Interviewer: The target is a polyketide synthase subunit from Burkholderia gladioli.

Target sequence: MMQTTLAAVQPDTEKALEIQNWMIAYLVKQSGIDYAEINLDKEFIDYGFDSAAALRMVGDLEDYLERKLSPSLPYEYPTVAQLSRALAVGR

Starting nanobody: QVQLVESGGGLVQPGGSLRLSCAASGSISRILAIGWYRQAPGKQRELVAHIASLGPTNYADSVKGRFTISRDNAKNTVYLQMNSLKPEDTAVYYCNEIGVVPRGGGGITLEPGDSWGQGTQVTVSS

Here is the predicted structure of the unmutated complex.
């Protein structure tokens, strides 16, 4: 969809896709998994994230987005799809 | 979408080195990954290496230990350092952005962009 549908992307969807890409790269880097093991609906706990990993991810997201984030976000929005969309609209 | 232009190819003896450049017309910092591909005459284009926005790299088995992909976000450029070149490395080399294509059930695959540049010829010959 992304490869051939760029012209149809709305601004909030575009920001969500940017954040989604960052999270995918982050999971691959931090968890050492193959891109084929990424699932947008898979919960962070199922990638082996404990509380420290979740807090580290929030801190790294704050640096990337240049804004403060609640440390509870990965528990409220526990998947890449959910969290990226929430962050795109200002959570 | 940024335009990507390949350069740095040439004729080199076996065992020699070349550094290829992939210069982008705009920022590459938000692109998931950029990859180098090559296509020898009569063969399918194949992925040689890619580098993700956060640094992870991946290499085809045939080039591991000989090629190094790197990126310079300030210059919007990705490089392929090719060492210990062999005649079988002879090909046109292309770079392209790599994006996520969602699959059913939340899965993803990585796919190159739809358009390709002219590439840069690498010829390894004695």
């Amino acid at each position: 969809m992304m490869q051939t549908t760029l012209a149809a992307v709305q601004p909030d969807t575009e920001k969500a896709l940017e954040i989604q890409n960052w999270m995918i790269a982050y999971l691959v880097k931090q968890s050492g998994i193959d891109y084929a093991e990424i699932n947008l609906d898979k919960e962070f706990i199922d990638y082996g994230f404990d509380s420290a990993a979740a807090l580290r991810m929030v801190g790294d997201l704050e640096d990337y987005l240049e804004r403060k984030l609640s440390p509870s976000l990965p528990y409220e929005y526990p998947t890449v799809a959910q969290l990226s969309r929430a962050l795109a609209v200002g959570r | 979408q940024v335009q990507l232009v390949e350069s740095g190819g040439g004729l080199v003896q076996p065992g020699g080195s070349l550094r290829l450049s992939c210069a982008a017309s705009g920022s590459i910092s938000r692109i998931l990954a950029i990859g180098w591909y090559r296509q020898a005459p009569g063969k399918q284009r194949e992925l040689v290496a890619h580098i993700a926005s956060l640094g992870p790299t991946n290499y085809a088995d045939s080039v591991k230990g000989r090629f190094t992909i790197s990126r310079d976000n300030a210059k919007n450029t990705v490089y392929l350092q090719m060492n210990s070149l062999k005649p079988e490395d002879t090909a046109v080399y292309y770079c392209n952005e790599i994006g996520v294509v969602p699959r059913g059930g939340g899965g993803i695959t990585l796919e190159p962009g739809d358009s390709w540049g002219q590439g840069t010829q690498v010829t390894v010959s004695s």

Every structure and effect discussed here comes from a computed prediction of the interface, not from measurement.

Numbering sequentially along each chain, what does P56->V in the binder's CDR2 do?

Designer: Predicted binding is stronger, and this mutant becomes the baseline. Proline rests against the target's K29, while valine reaches both V28 and K29, plausibly extending the nonpolar contact along that helix. The binder's L32 also picks up target Y35.

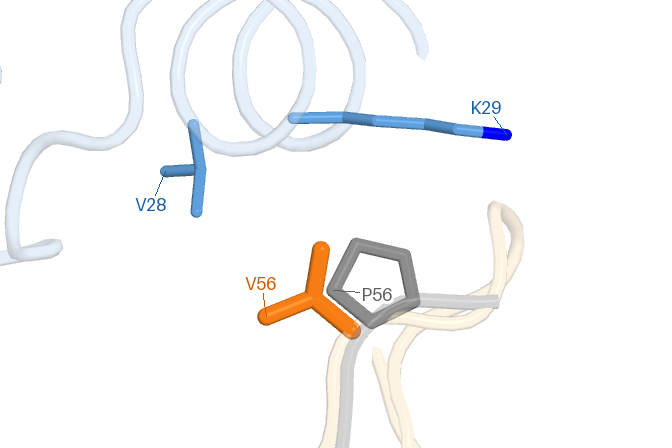
P56->V beside V28 and K29, with the old side chain gray, the new one orange and target residues blue. In every panel, a dashed line is a polar contact in that particular model; the text follows the consensus of the predictions, so the two can differ.

Interviewer: What about V100->M in CDR3?

Designer: It is expected to reduce affinity sharply, so valine stays. Methionine keeps valine's contact with target I24 and adds Q20, but binder R30 stops packing against target E18, and binder L32 leaves target Y35. Accommodating it may disturb the fit elsewhere.

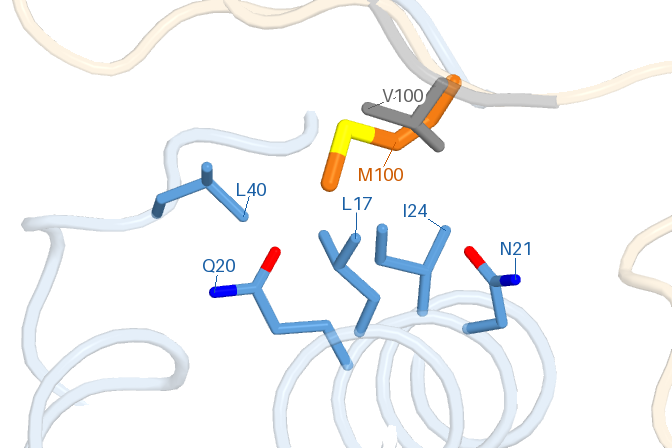
V100->M among target L17, Q20, N21, I24 and L40.

Interviewer: And L32->A in CDR1?

Designer: Predicted binding is much weaker. Leucine spans the target's N21, I24, A25 and Y35, whereas alanine reaches only N21 and probably leaves a gap. The backbone hydrogen bond from binder L54 to target K29 also disappears.

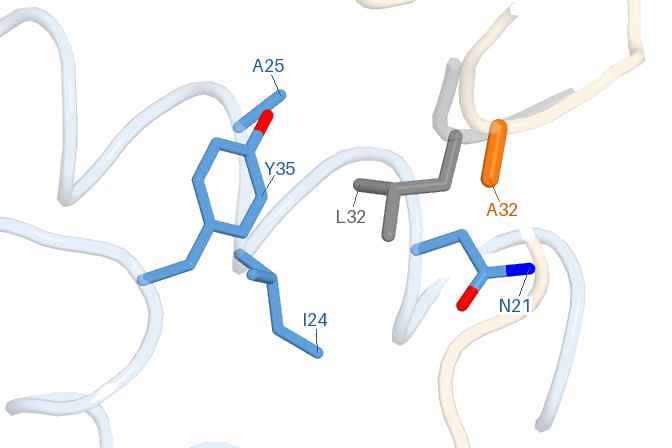
L32->A with target N21, I24, A25 and Y35.

Interviewer: How does L54->D in CDR2 fare?

Designer: It is predicted to be very harmful. Leucine lies against target A25 and Y26, but the aspartate mutant cannot be placed reliably. A short, charged side chain probably suits that nonpolar patch poorly.

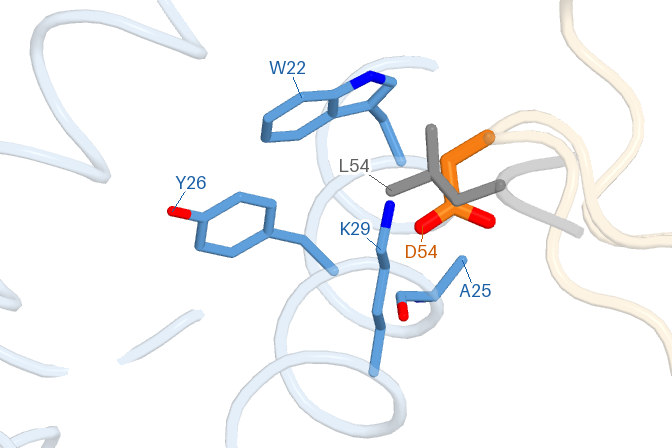
L54->D with target W22, A25, Y26 and K29.

Interviewer: And the opposite charge, L54->R?

Designer: Predicted binding is far weaker than the baseline's. No dependable arrangement replaces leucine's packing. Arginine might be repelled by target K29, but since both charges fare badly, losing the hydrophobic fit is the simpler inference.

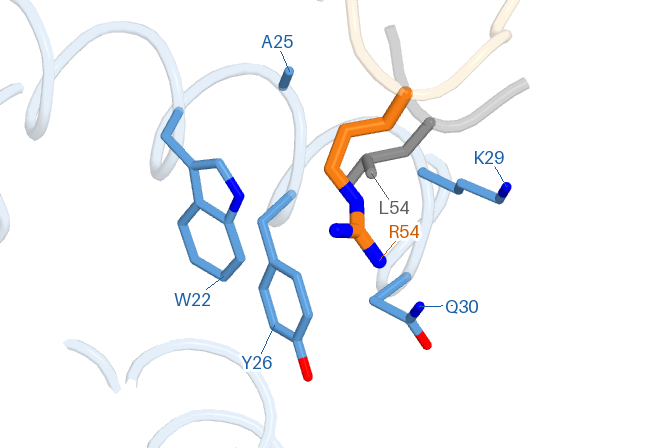
L54->R with target W22, A25, Y26, K29 and Q30.

Interviewer: What happens next door with S53->K?

Designer: A large drop in affinity is expected. Serine only grazes target A25, and with lysine the binder's placement becomes uncertain. There may be little room for a long, charged side chain here.

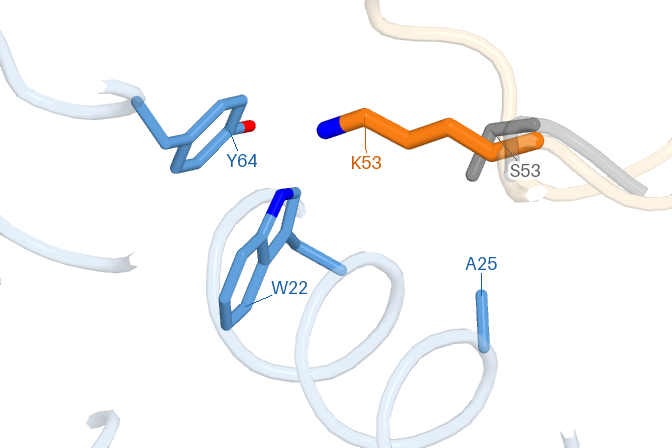
S53->K laid onto the baseline's pose, near target W22, A25 and Y64.

Interviewer: What does L54->M do?

Designer: Predicted binding is weaker, though the loss is smaller than with the charged replacements. Methionine touches target W22, A25, Y26 and K29, but the backbone hydrogen bond to K29 is gone, and binder H50 loses target Y35. Touching more residues need not mean fitting better.

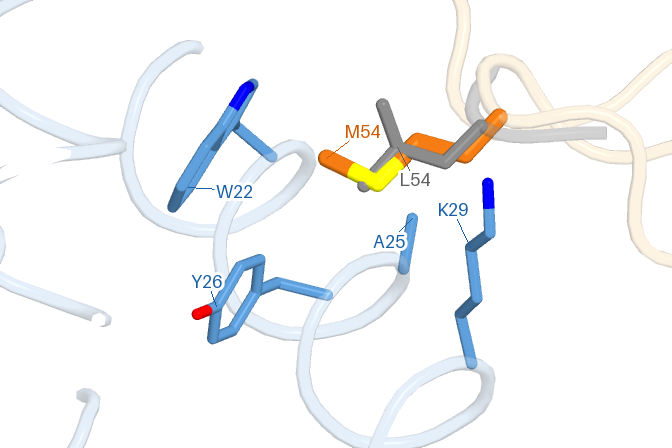
L54->M with target W22, A25, Y26 and K29.

Interviewer: And the same swap in CDR1, L32->M?

Designer: That edit is predicted to be harmful. Methionine retains target N21 and Y35 but gives up I24 and A25, and binder L54 loses its hydrogen bond to target K29. An unbranched chain seems to fill this space less well.

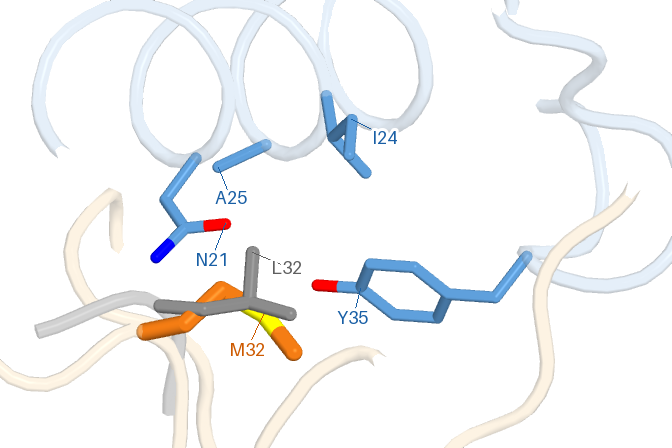
L32->M beside target N21, I24, A25 and Y35.

Interviewer: How about L32->H?

Designer: It is expected to reduce affinity greatly. The mutant has no trustworthy bound position, so I can only infer that a polar ring is a poor substitute for leucine against target I24 and A25.

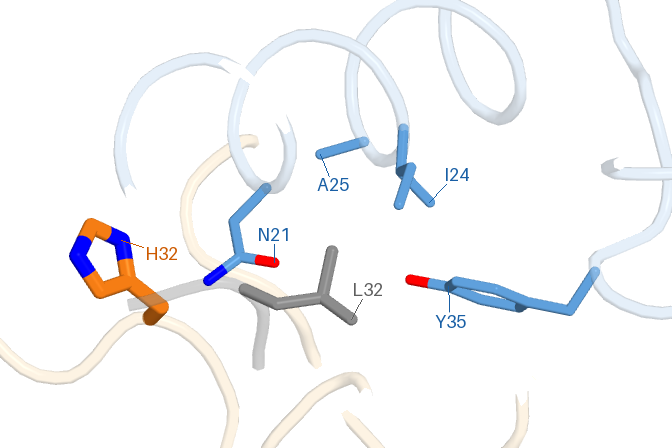
L32->H near target N21, I24, A25 and Y35.

Interviewer: In CDR3, what comes of L110->W?

Designer: Predicted binding is much weaker. Leucine leans on target Y35, while tryptophan leaves the docking unresolved. Two aromatic rings can stack well, but the indole may be too bulky here.

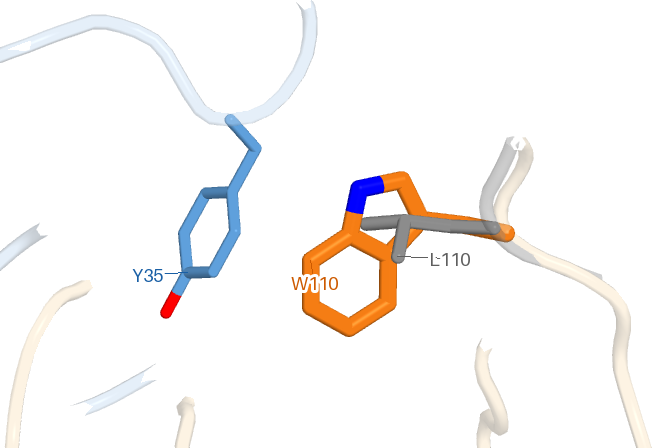
L110->W beside target Y35.

Interviewer: What about L54->K?

Designer: It is predicted to be strongly harmful. Leucine's contacts with target A25 and Y26 give way to an uncertain arrangement. Lysine's long hydrocarbon stem apparently cannot make up for its charged tip.

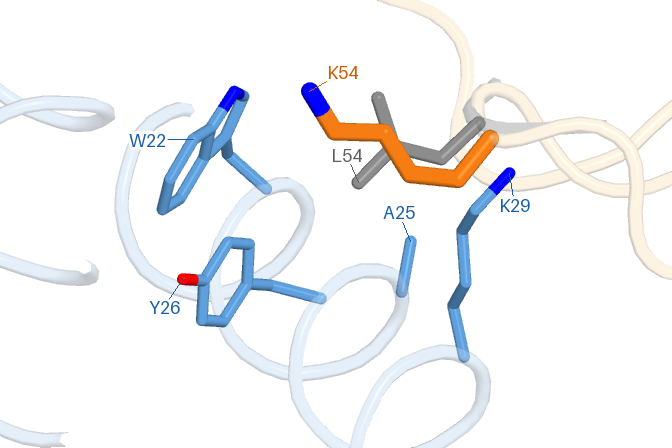
L54->K near target W22, A25, Y26 and K29.

Interviewer: And L32->I?

Designer: Predicted binding is weaker. Isoleucine holds on to target N21, I24 and Y35 but misses A25. It is the same size as leucine, which suggests that the position of the branch matters.

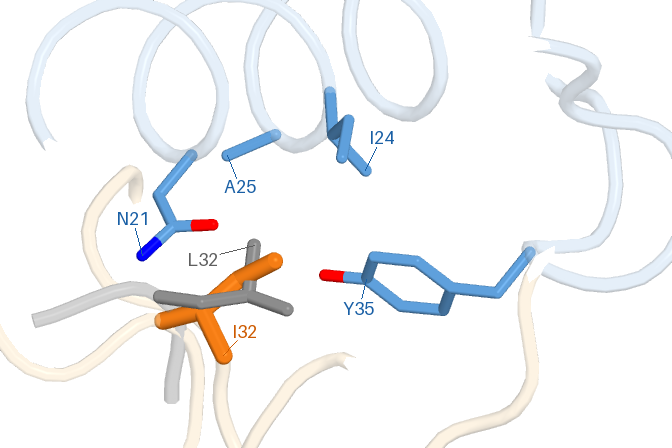
L32->I among target N21, I24, A25 and Y35.

Interviewer: How does S53->R compare with the baseline?

Designer: Affinity is expected to fall steeply. Where serine sits lightly beside target A25, arginine yields no settled complex. As with lysine, the cause could be size, positive charge or both.

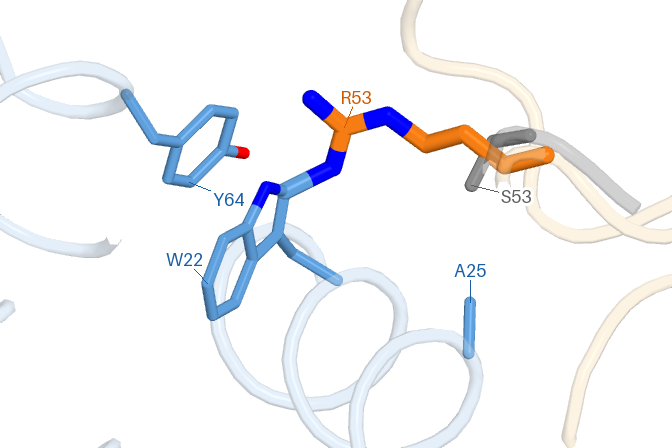
S53->R with target W22, A25 and Y64.

Interviewer: What does L32->V give?

Designer: Much weaker predicted binding. There is no reliable geometry to inspect, but valine may be too short to bridge target N21, I24, A25 and Y35 as leucine does.

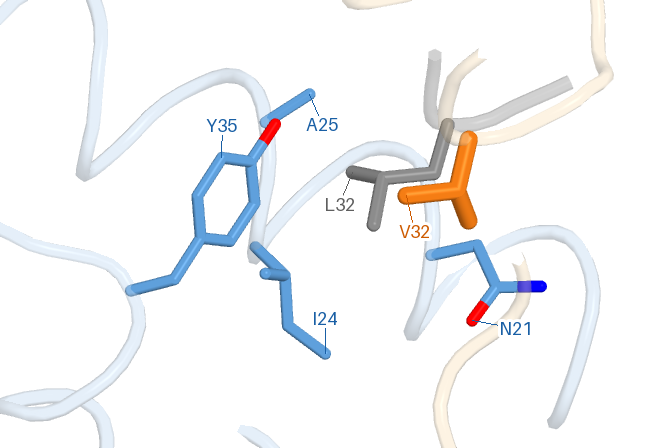
L32->V with target N21, I24, A25 and Y35.

Interviewer: And I108->F in CDR3?

Designer: It is predicted to be very harmful, so the baseline still carries only P56->V. Isoleucine nestles among target I24, I38 and L40, whereas the phenylalanine mutant's position is unclear. That aliphatic cluster may not accommodate a broad, rigid ring.

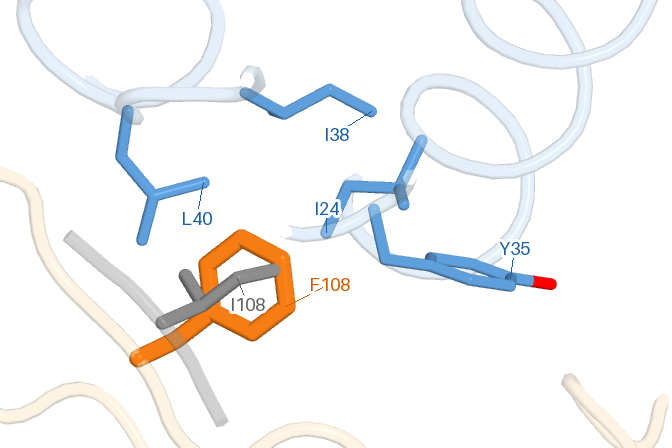
I108->F among target I24, Y35, I38 and L40.

Interviewer: What about P102->V in the same loop?

Designer: This edit is expected to enhance affinity, and it joins the baseline. Proline makes no consistent contact with the target, while valine meets its L40. The gain may come from that hydrophobic contact, or from releasing proline's constraint on the backbone.

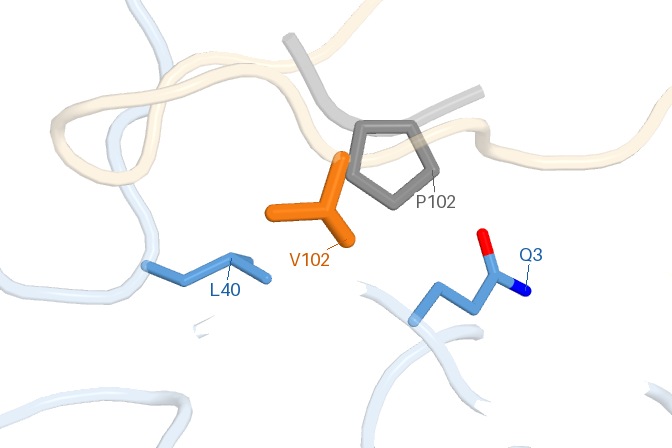
P102->V with target Q3 and L40.

Interviewer: On that baseline, what does V100->F do?

Designer: It is predicted to be helpful and is kept. Phenylalanine preserves valine's contact with target I24 and adds Q20. Binder R30 gains a backbone hydrogen bond to target N21, although binder L32 loses target Y35. Methionine also reaches Q20 and I24, so those contacts alone don't explain the difference. The ring may fit without pulling R30 off target E18, but the two edits are also made on different baselines.

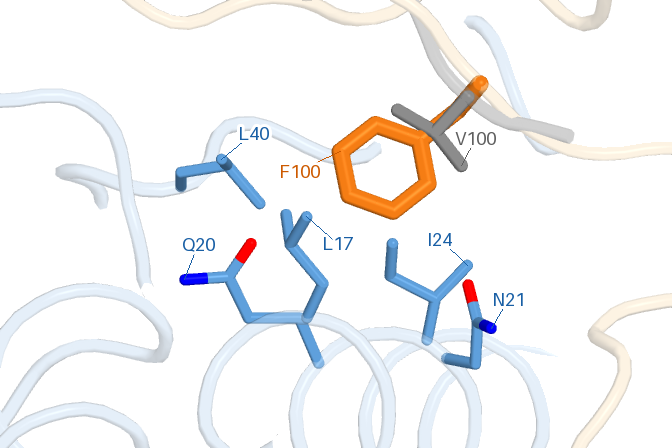
V100->F among target L17, Q20, N21, I24 and L40.

Interviewer: Which design is best overall?

Designer: The one combining P56->V, P102->V and V100->F. Its predicted binding is far stronger than the starting nanobody's, and its interface is modelled with confidence.

Final sequence: QVQLVESGGGLVQPGGSLRLSCAASGSISRILAIGWYRQAPGKQRELVAHIASLGVTNYADSVKGRFTISRDNAKNTVYLQMNSLKPEDTAVYYCNEIGFVVRGGGGITLEPGDSWGQGTQVTVSS

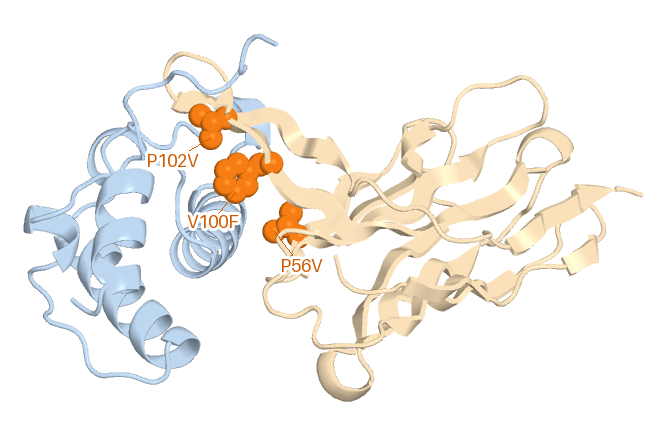
The whole final complex, with the target pale blue, the binder pale orange and side chains that differ from the start as orange spheres.

Interviewer: So what does this target want from a binder?

Designer: The predictions favor closely fitted hydrophobic side chains. Against the target's helices, they prefer leucine at binder position 32 for N21, I24 and A25, leucine at 54 for W22, A25 and Y26, valine at 56 for V28 and K29, and phenylalanine at 100 for Q20 and I24. Binder I108 covers target I24, I38 and L40, while binder L110 and H50 meet target Y35. Valine is favored at 102, though its contact with target L40 is not evident in the final model.

Polar contacts surround this packing, though no edit tests their residues at 30, 105 or 106. Binder R30 forms a salt bridge with target E18, and the backbones of binder G105 and G106 hydrogen-bond to target N39 and L40.

The predictions argue against charge at 54, long basic side chains at 53, large aromatics at 108 and 110, and smaller or polar residues at 32. Even conservative replacements for L32 and L54 reduce expected affinity, so shape appears to matter along with hydrophobicity.